# Substitutions in a minibinder against a CopY family regulator

The target is a CopY family transcriptional regulator from Actinomycetota.

Target sequence: MRRLGQLETVVMQRLWDWGRSVSVREVVEDLHKERRIAYTTVMTVLDNLHRKGLVHREKHGRAYQYHAVMSREAHTAGLLEDVLDQSPDRKATLLNFVGQLSAEEQVQLRAALAKFDEPDDIDTEE

Starting binder: PFWEDLSRDEQIDFFNDLDRRVRRVGDEEAEEALDDIARKFDDGDFTEEDVERLFDLFRRFERRQ

A model of the two together, with the target as the first chain:
Amino acid sequence: MRRLGQLETVVMQRLWDWGRSVSVREVVEDLHKERRIAYTTVMTVLDNLHRKGLVHREKHGRAYQYHAVMSREAHTAGLLEDVLDQSPDRKATLLNFVGQLSAEEQVQLRAALAKFDEPDDIDTEE
Amino acid sequence: PFWEDLSRDEQIDFFNDLDRRVRRVGDEEAEEALDDIARKFDDGDFTEEDVERLFDLFRRFERRQ
């Protein structure tokens, strides 16, 4: 399992919830609703996430803003892929996981997989 | 000077290392000063006076032999 620290996890959840670029200050102000936290600590967390490839940063005026590289769901799927890559038998591991899902979850998975068998774009020439 | 030779990532690393040292000691005034300097750095309001303040903190908290 890819490890994020507790604060890194909290910050990523906030970034996913916001769905936009935010400044270090905005993150600090939000976290202050629940805890005392230093500006340097939040700045460091965002830098660590950037180094891990989980956030992008860009300069807006004189300050930087940060946003999540991928959606929460895409990030989670990446974690699952990492686990599967460590398995000597990816197929067996995946089948075991699917077998542990509830009946409702298996139904939903089948419906979701059926979407991959359908054309989702139709181009008509002439 | 030394500060302008650093990349942004290296500058943030400097802040992180100093923050760890300051927090280990538990010096609240130093924590507040560093936080103010970091805010100015991030906002783009960082001056030569702030660089001097930052290095004064560094000297105060660097390892002793």

The structures and binding effects described here, however plausible, are computed predictions rather than measurements.

## Design 1: D36S

Problem: What does D36S, in the binder's second helix, do to the starting design?

Solution: Predicted binding is essentially unchanged. Neither aspartate nor serine keeps a steady contact with the target, which probably explains the indifference. The starting design remains the running best.

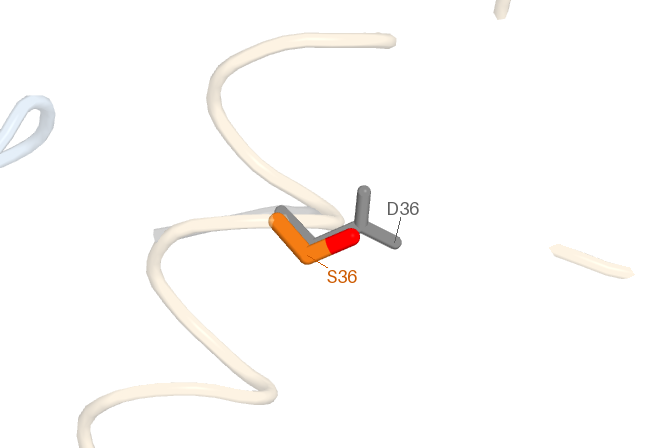
D36S, with the old side chain gray and the new one orange; target residues, blue in other close-ups, are too distant to be drawn. Throughout, dashed lines are the polar contacts of just the one model drawn; the discussion ignores those that don't recur across predictions.

## Design 2: I12E

Problem: How does I12E, in the first helix, fare?

Solution: It is predicted to destabilize the complex greatly. Binder I12 rests against target D47, so glutamate would likely bring two negative charges together. The variant cannot be placed reliably, leaving that an inference.

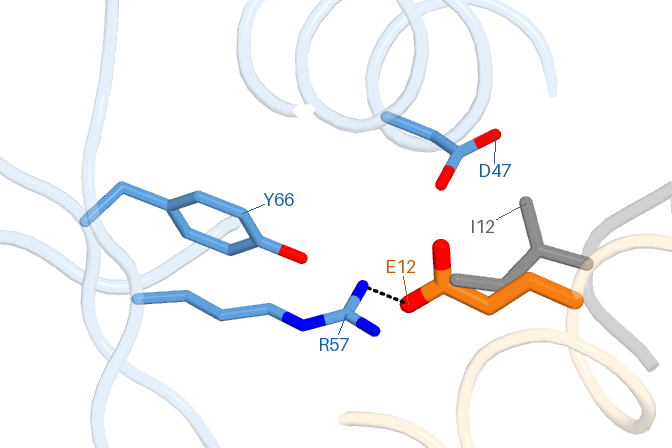
I12E beside target D47, R57 and Y66.

## Design 3: D35N and D42Y

Problem: What follows from combining D35N and D42Y in the second helix?

Solution: A weaker binder is expected. Binder D35 lies against target A38 and Y39 and hydrogen-bonds to the backbone of Y39 and T40. Binder D42 touches target V24 and hydrogen-bonds to Y39. The new arrangement is uncertain, and this pair cannot assign blame to either substitution.

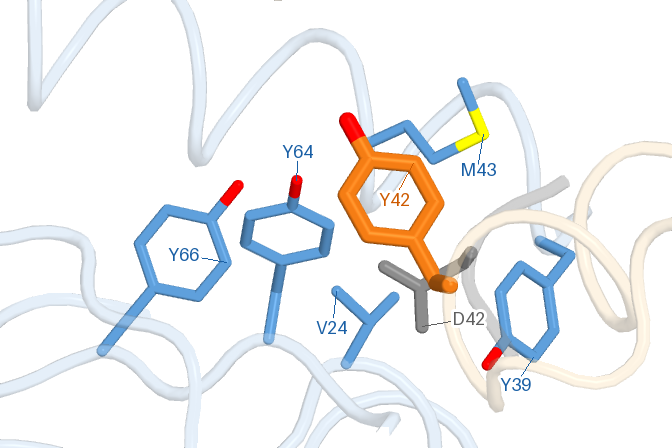
D42Y among target V24, Y39, M43, Y64 and Y66.

## Design 4: A38I

Problem: What happens when the binder's second helix carries A38I?

Solution: The substitution is predicted to destabilize the complex. Binder A38 only grazes target Y39, T40 and M43. Branched isoleucine may need more room than exists there, though no dependable structure shows it.

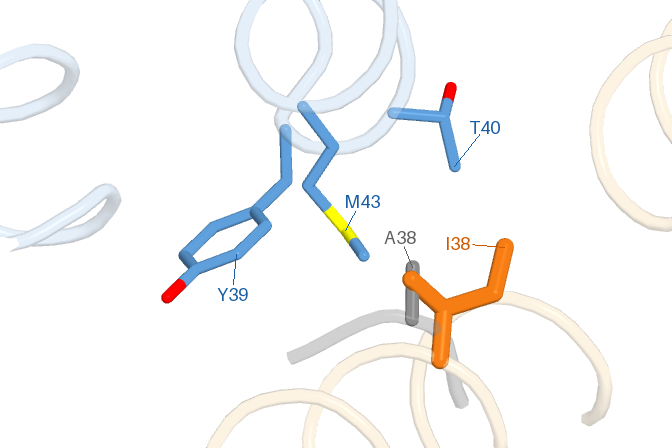
A38I with target Y39, T40 and M43.

## Design 5: I12Y

Problem: How does I12Y compare with the running best?

Solution: This design is expected to be a weaker binder. Its placement is unresolved, but a large ring with a polar tip may fit poorly where isoleucine meets target D47.

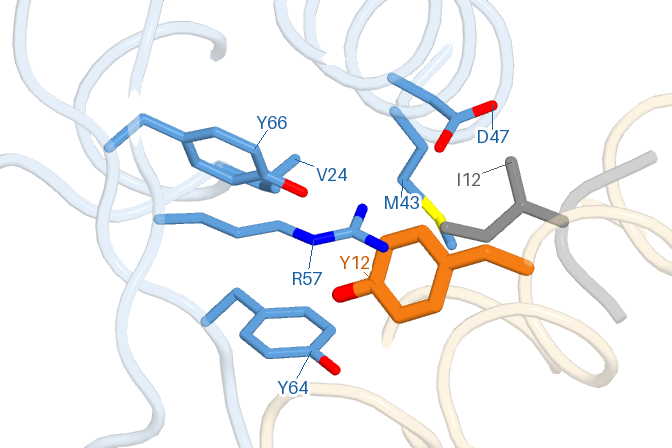
I12Y amid target V24, M43, D47, R57, Y64 and Y66.

## Design 6: I12K and N16G

Problem: What do I12K and N16G, both in the first helix, do together?

Solution: They are predicted to destabilize the complex severely. Originally, binder I12 meets target D47 and binder N16 meets target T44; the new contacts are uncertain. Lysine adds charge at a hydrophobic position, while glycine removes a side chain and can loosen a helix. Either could be responsible.

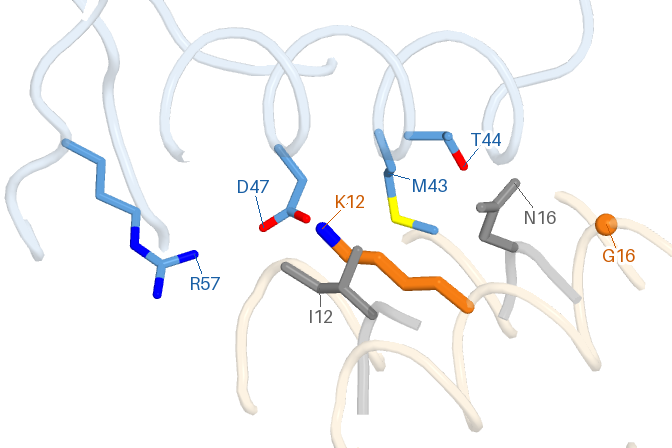
I12K and N16G near target M43, T44, D47 and R57.

## Design 7: R8I and F15S

Problem: What is the effect of R8I with F15S in the first helix?

Solution: A much weaker binder is expected, with no trustworthy bound arrangement. Binder R8 leans on target R57 and Y64, and binder F15 on target M43. Both replacements are smaller and may give up contact surface, but their effects cannot be separated.

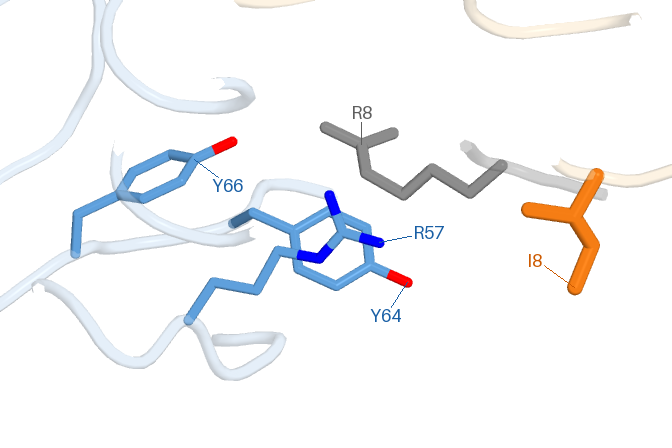
R8I, overlaid on the earlier design's pose, with target R57, Y64 and Y66.

## Design 8: A38E

Problem: How does the binder respond to A38E?

Solution: The prediction is a greatly destabilized complex. Glutamate would plausibly force both bulk and charge into the narrow space by target Y39, T40 and M43, although its position is unsettled.

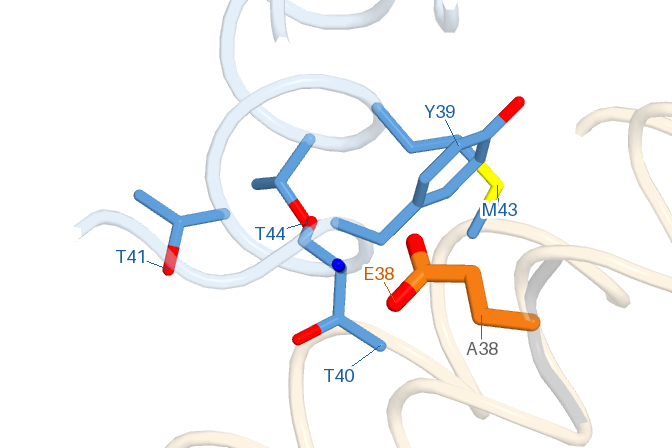
A38E, overlaid on the earlier design's pose, with target Y39, T40, T41, M43 and T44.

## Design 9: R8D

Problem: What does the charge reversal R8D do?

Solution: It is expected to give a weaker binder. Binder R8 sits near the like-charged target R57, so an acid might seem attractive. No reliable structure emerges, but short aspartate probably cannot reproduce arginine's reach across target R57 and Y64.

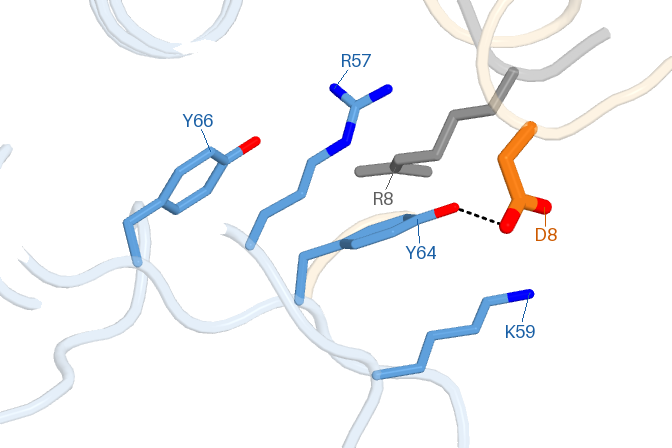
R8D alongside target R57, K59, Y64 and Y66.

## Design 10: D35E

Problem: What comes of lengthening an acid through D35E?

Solution: Predicted stability stays about level. Glutamate still lies against target A38 and Y39 and bonds to the Y39 backbone, while the backbone bond to target T40 disappears at little apparent cost. The substitution is not kept.

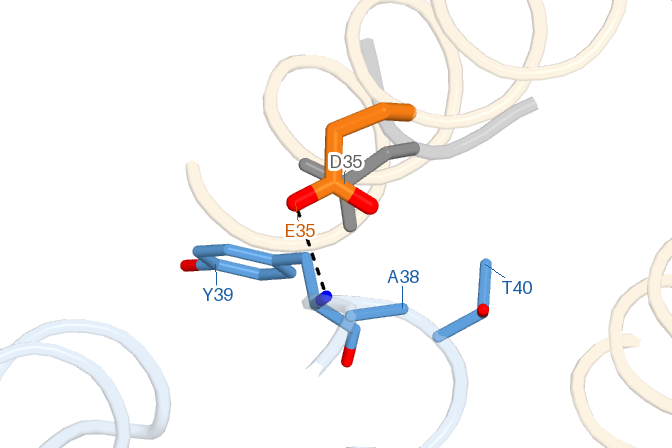
D35E next to target A38, Y39 and T40.

## Design 11: A38L

Problem: How does A38L in the binder fare?

Solution: This design is expected to be a far weaker binder, and its placement is uncertain. Isoleucine, glutamate and leucine all fall short of alanine, suggesting that size is the shared difficulty opposite target Y39, T40 and M43.

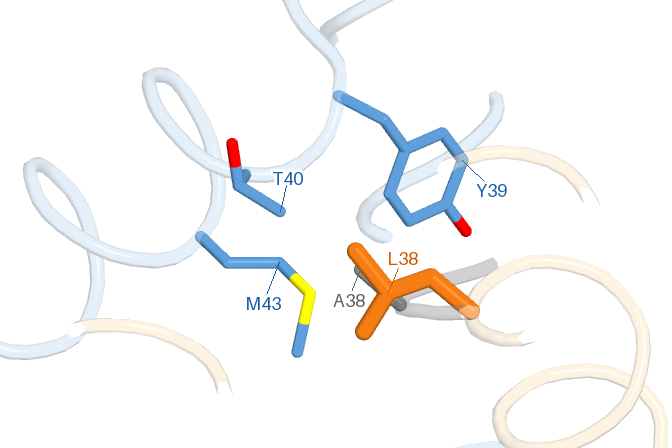
A38L with target Y39, T40 and M43.

## Design 12: D42Y

Problem: What does D42Y do alone?

Solution: It is predicted to destabilize the complex sharply. Tyrosine may be too large for aspartate's place against target V24 and Y39, though the new contacts are unresolved. Nothing in the contacts explains why the loss is milder alongside D35N.

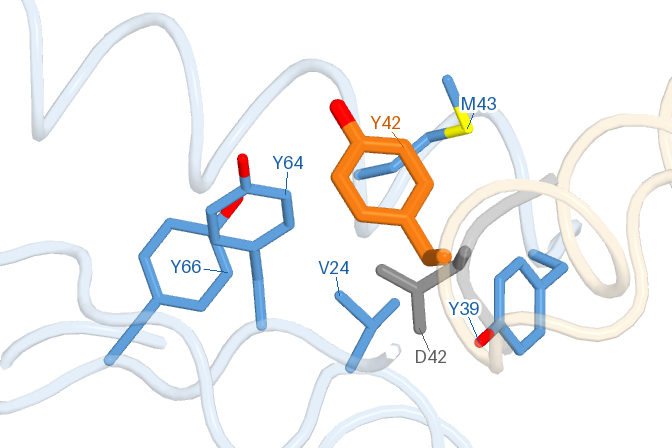
D42Y among target V24, Y39, M43, Y64 and Y66.

## Design 13: D9L and F15M

Problem: What results from D9L and F15M in the first helix?

Solution: Binding is expected to be about the same. Binder D9's salt bridge to target R57 and backbone hydrogen bond with target R51 give way to leucine's faint contact with D47 and R51. Binder M15 only skims target T40 and M43.

Elsewhere, binder R8, D13 and D19 lose, respectively, their contact with target R57, salt bridge to R51 and hydrogen bond to T40. Binder R23 settles against target A38, perhaps compensating, although it nears the positive target R36. Neither substitution is kept.

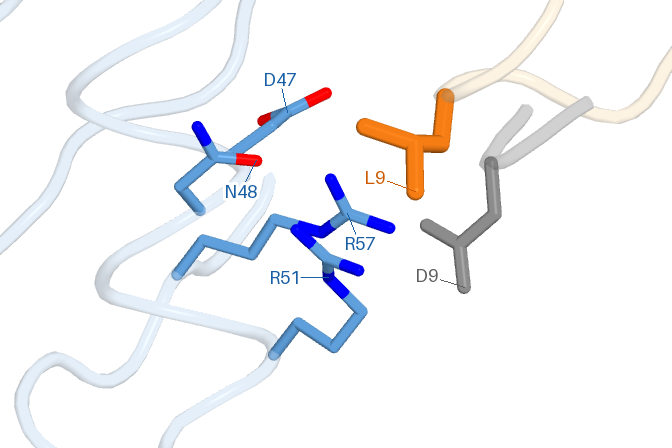
D9L near target D47, N48, R51 and R57.

## Design 14: D13N and R23Q

Problem: What happens when D13N and R23Q neutralize two first-helix charges?

Solution: The pair is predicted to leave stability much as it was. Binder N13 gives up aspartate's salt bridge to target R51 but also escapes repulsion from target D47, changes that may cancel. Binder Q23 loses only arginine's glancing contact with target A38 and T41. The starting design is still the running best.

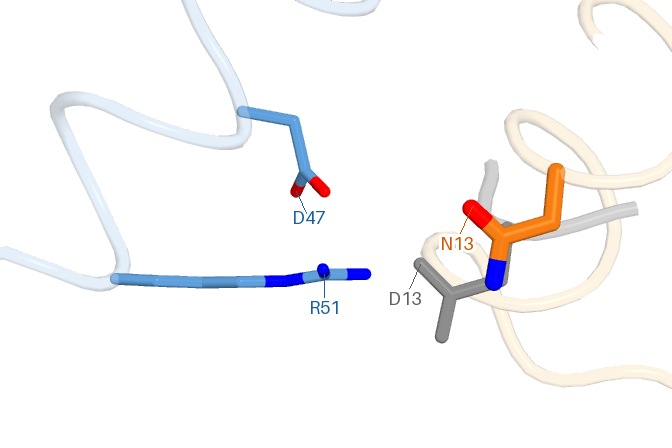
D13N beside target D47 and R51.

## Design 15: D19H and R39Q

Problem: How do D19H, in the first helix, and R39Q, in the second, fare together?

Solution: A much stronger binder is expected, and this design becomes the running best. Binder H19 preserves aspartate's contact and hydrogen bond with target T40 and also reaches target A38. Binder Q39 rests on target Y39, as arginine did. The ring's added surface may help, as may shedding charges at the interface, but neither substitution can be credited alone.

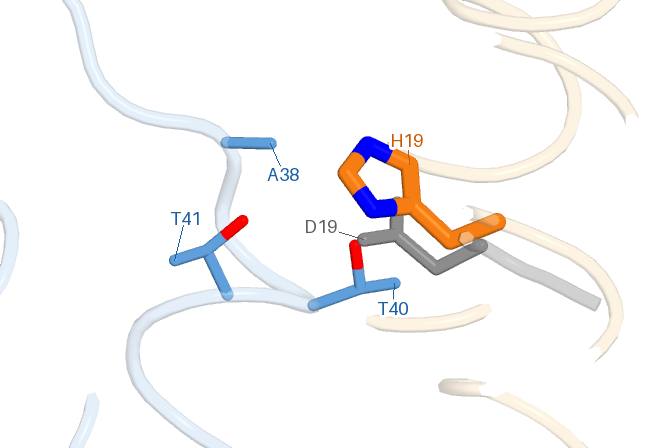
D19H with target A38, T40 and T41.

## Design 16: R8Y

Problem: With D19H and R39Q in place, what does R8Y do?

Solution: It is predicted to stabilize the complex and joins the running best. Tyrosine maintains the contacts with target R57 and Y64 without placing a positive charge beside R57. Since aspartate also removes that repulsion yet fares worse than arginine, the likely advantage is a broad, neutral side chain.

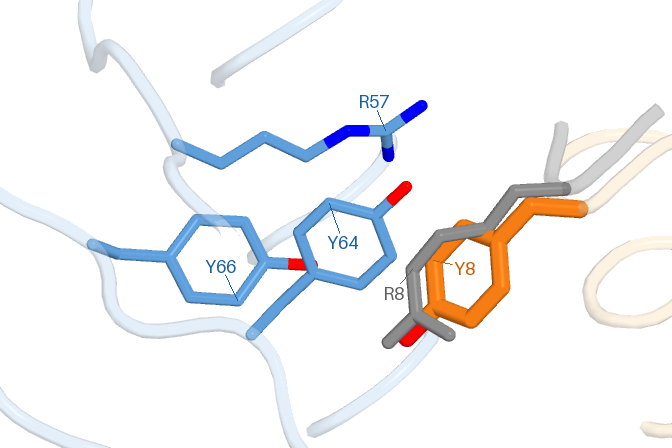
R8Y against target R57, Y64 and Y66.

## Design 17: D42N

Problem: How does D42N affect the running best?

Solution: The result is expected to be a weaker binder and is set aside. Asparagine touches target V24 and M43 but loses aspartate's contact and hydrogen bond with target Y39. Binder I12 and F15 lose contact with target M43 and T40, respectively, while binder D35 and D43 gain contact with target A38 and R25. The interface may be shifting at the first helix's expense.

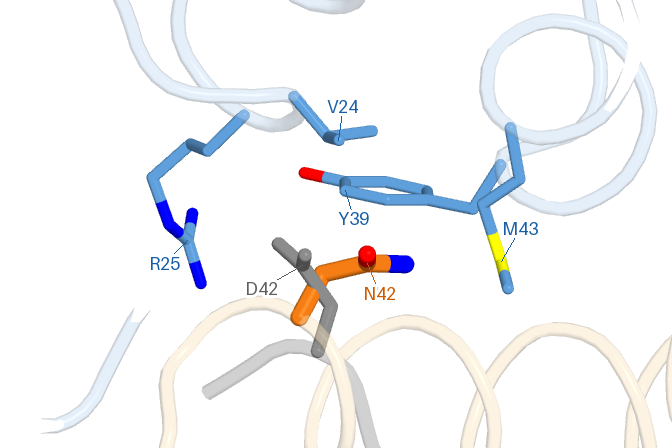
D42N near target V24, R25, Y39 and M43.

## Design 18: D42A

Problem: How does D42A affect the running best?

Solution: It is predicted to stabilize the complex and is carried forward. Alanine nestles against target V24 and Y39, although the hydrogen bond to Y39 is gone, as is binder D45's salt bridge to target R62. Given the asparagine and tyrosine results, this largely hydrophobic patch seems to prefer a side chain that is both small and nonpolar.

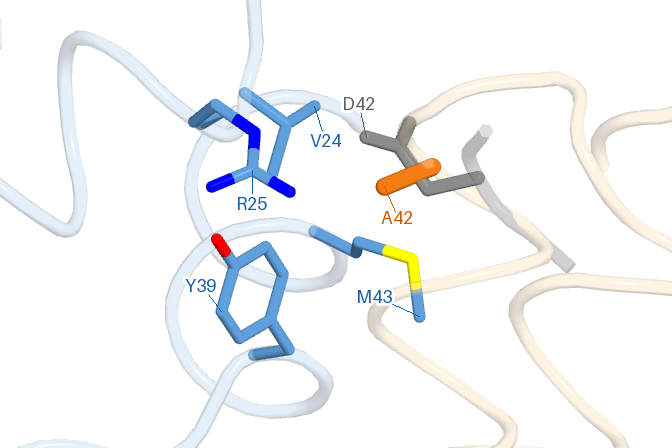
D42A near target V24, R25, Y39 and M43.

## R8Y, D19H, R39Q and D42A together

The best design overall carries these four substitutions and is expected to be a much stronger binder than the starting design. Its interface is modelled with confidence.

Final binder: PFWEDLSYDEQIDFFNDLHRRVRRVGDEEAEEALDDIAQKFADGDFTEEDVERLFDLFRRFERRQ

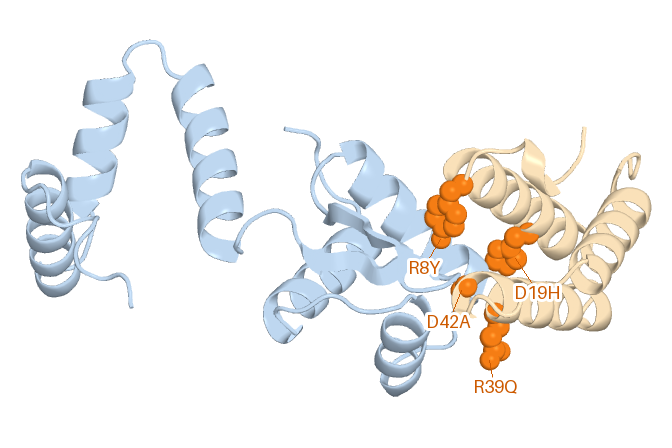
The whole final complex, with the target pale blue, the binder pale orange and the substituted side chains as orange spheres.

## What this target wants from a binder

On the binder's first helix, the predictions favor a neutral aromatic at position 8, where tyrosine lies against target R57 and Y64 and, in the final model, hydrogen-bonds to Y66. They favor hydrophobic I12 against target M43 and D47. Binder F15 and F41 also cover M43, and binder N16 hydrogen-bonds to target T44, though none of these three is tested alone.

Around target A38, Y39 and T40, the predictions favor binder H19 and Q39 as a pair, and accept either acid at position 35 for bonding to the target backbone. Small, nonpolar alanine is preferred at binder positions 38 and 42. Binder D9, D13 and D43 form salt bridges with target R57, R51 and R25, respectively, although paired substitutions suggest the first two are replaceable.

The predictions argue against bulk at binder positions 38 and 42, asparagine at 42, charge or a large polar ring at 12, and a short acid at 8.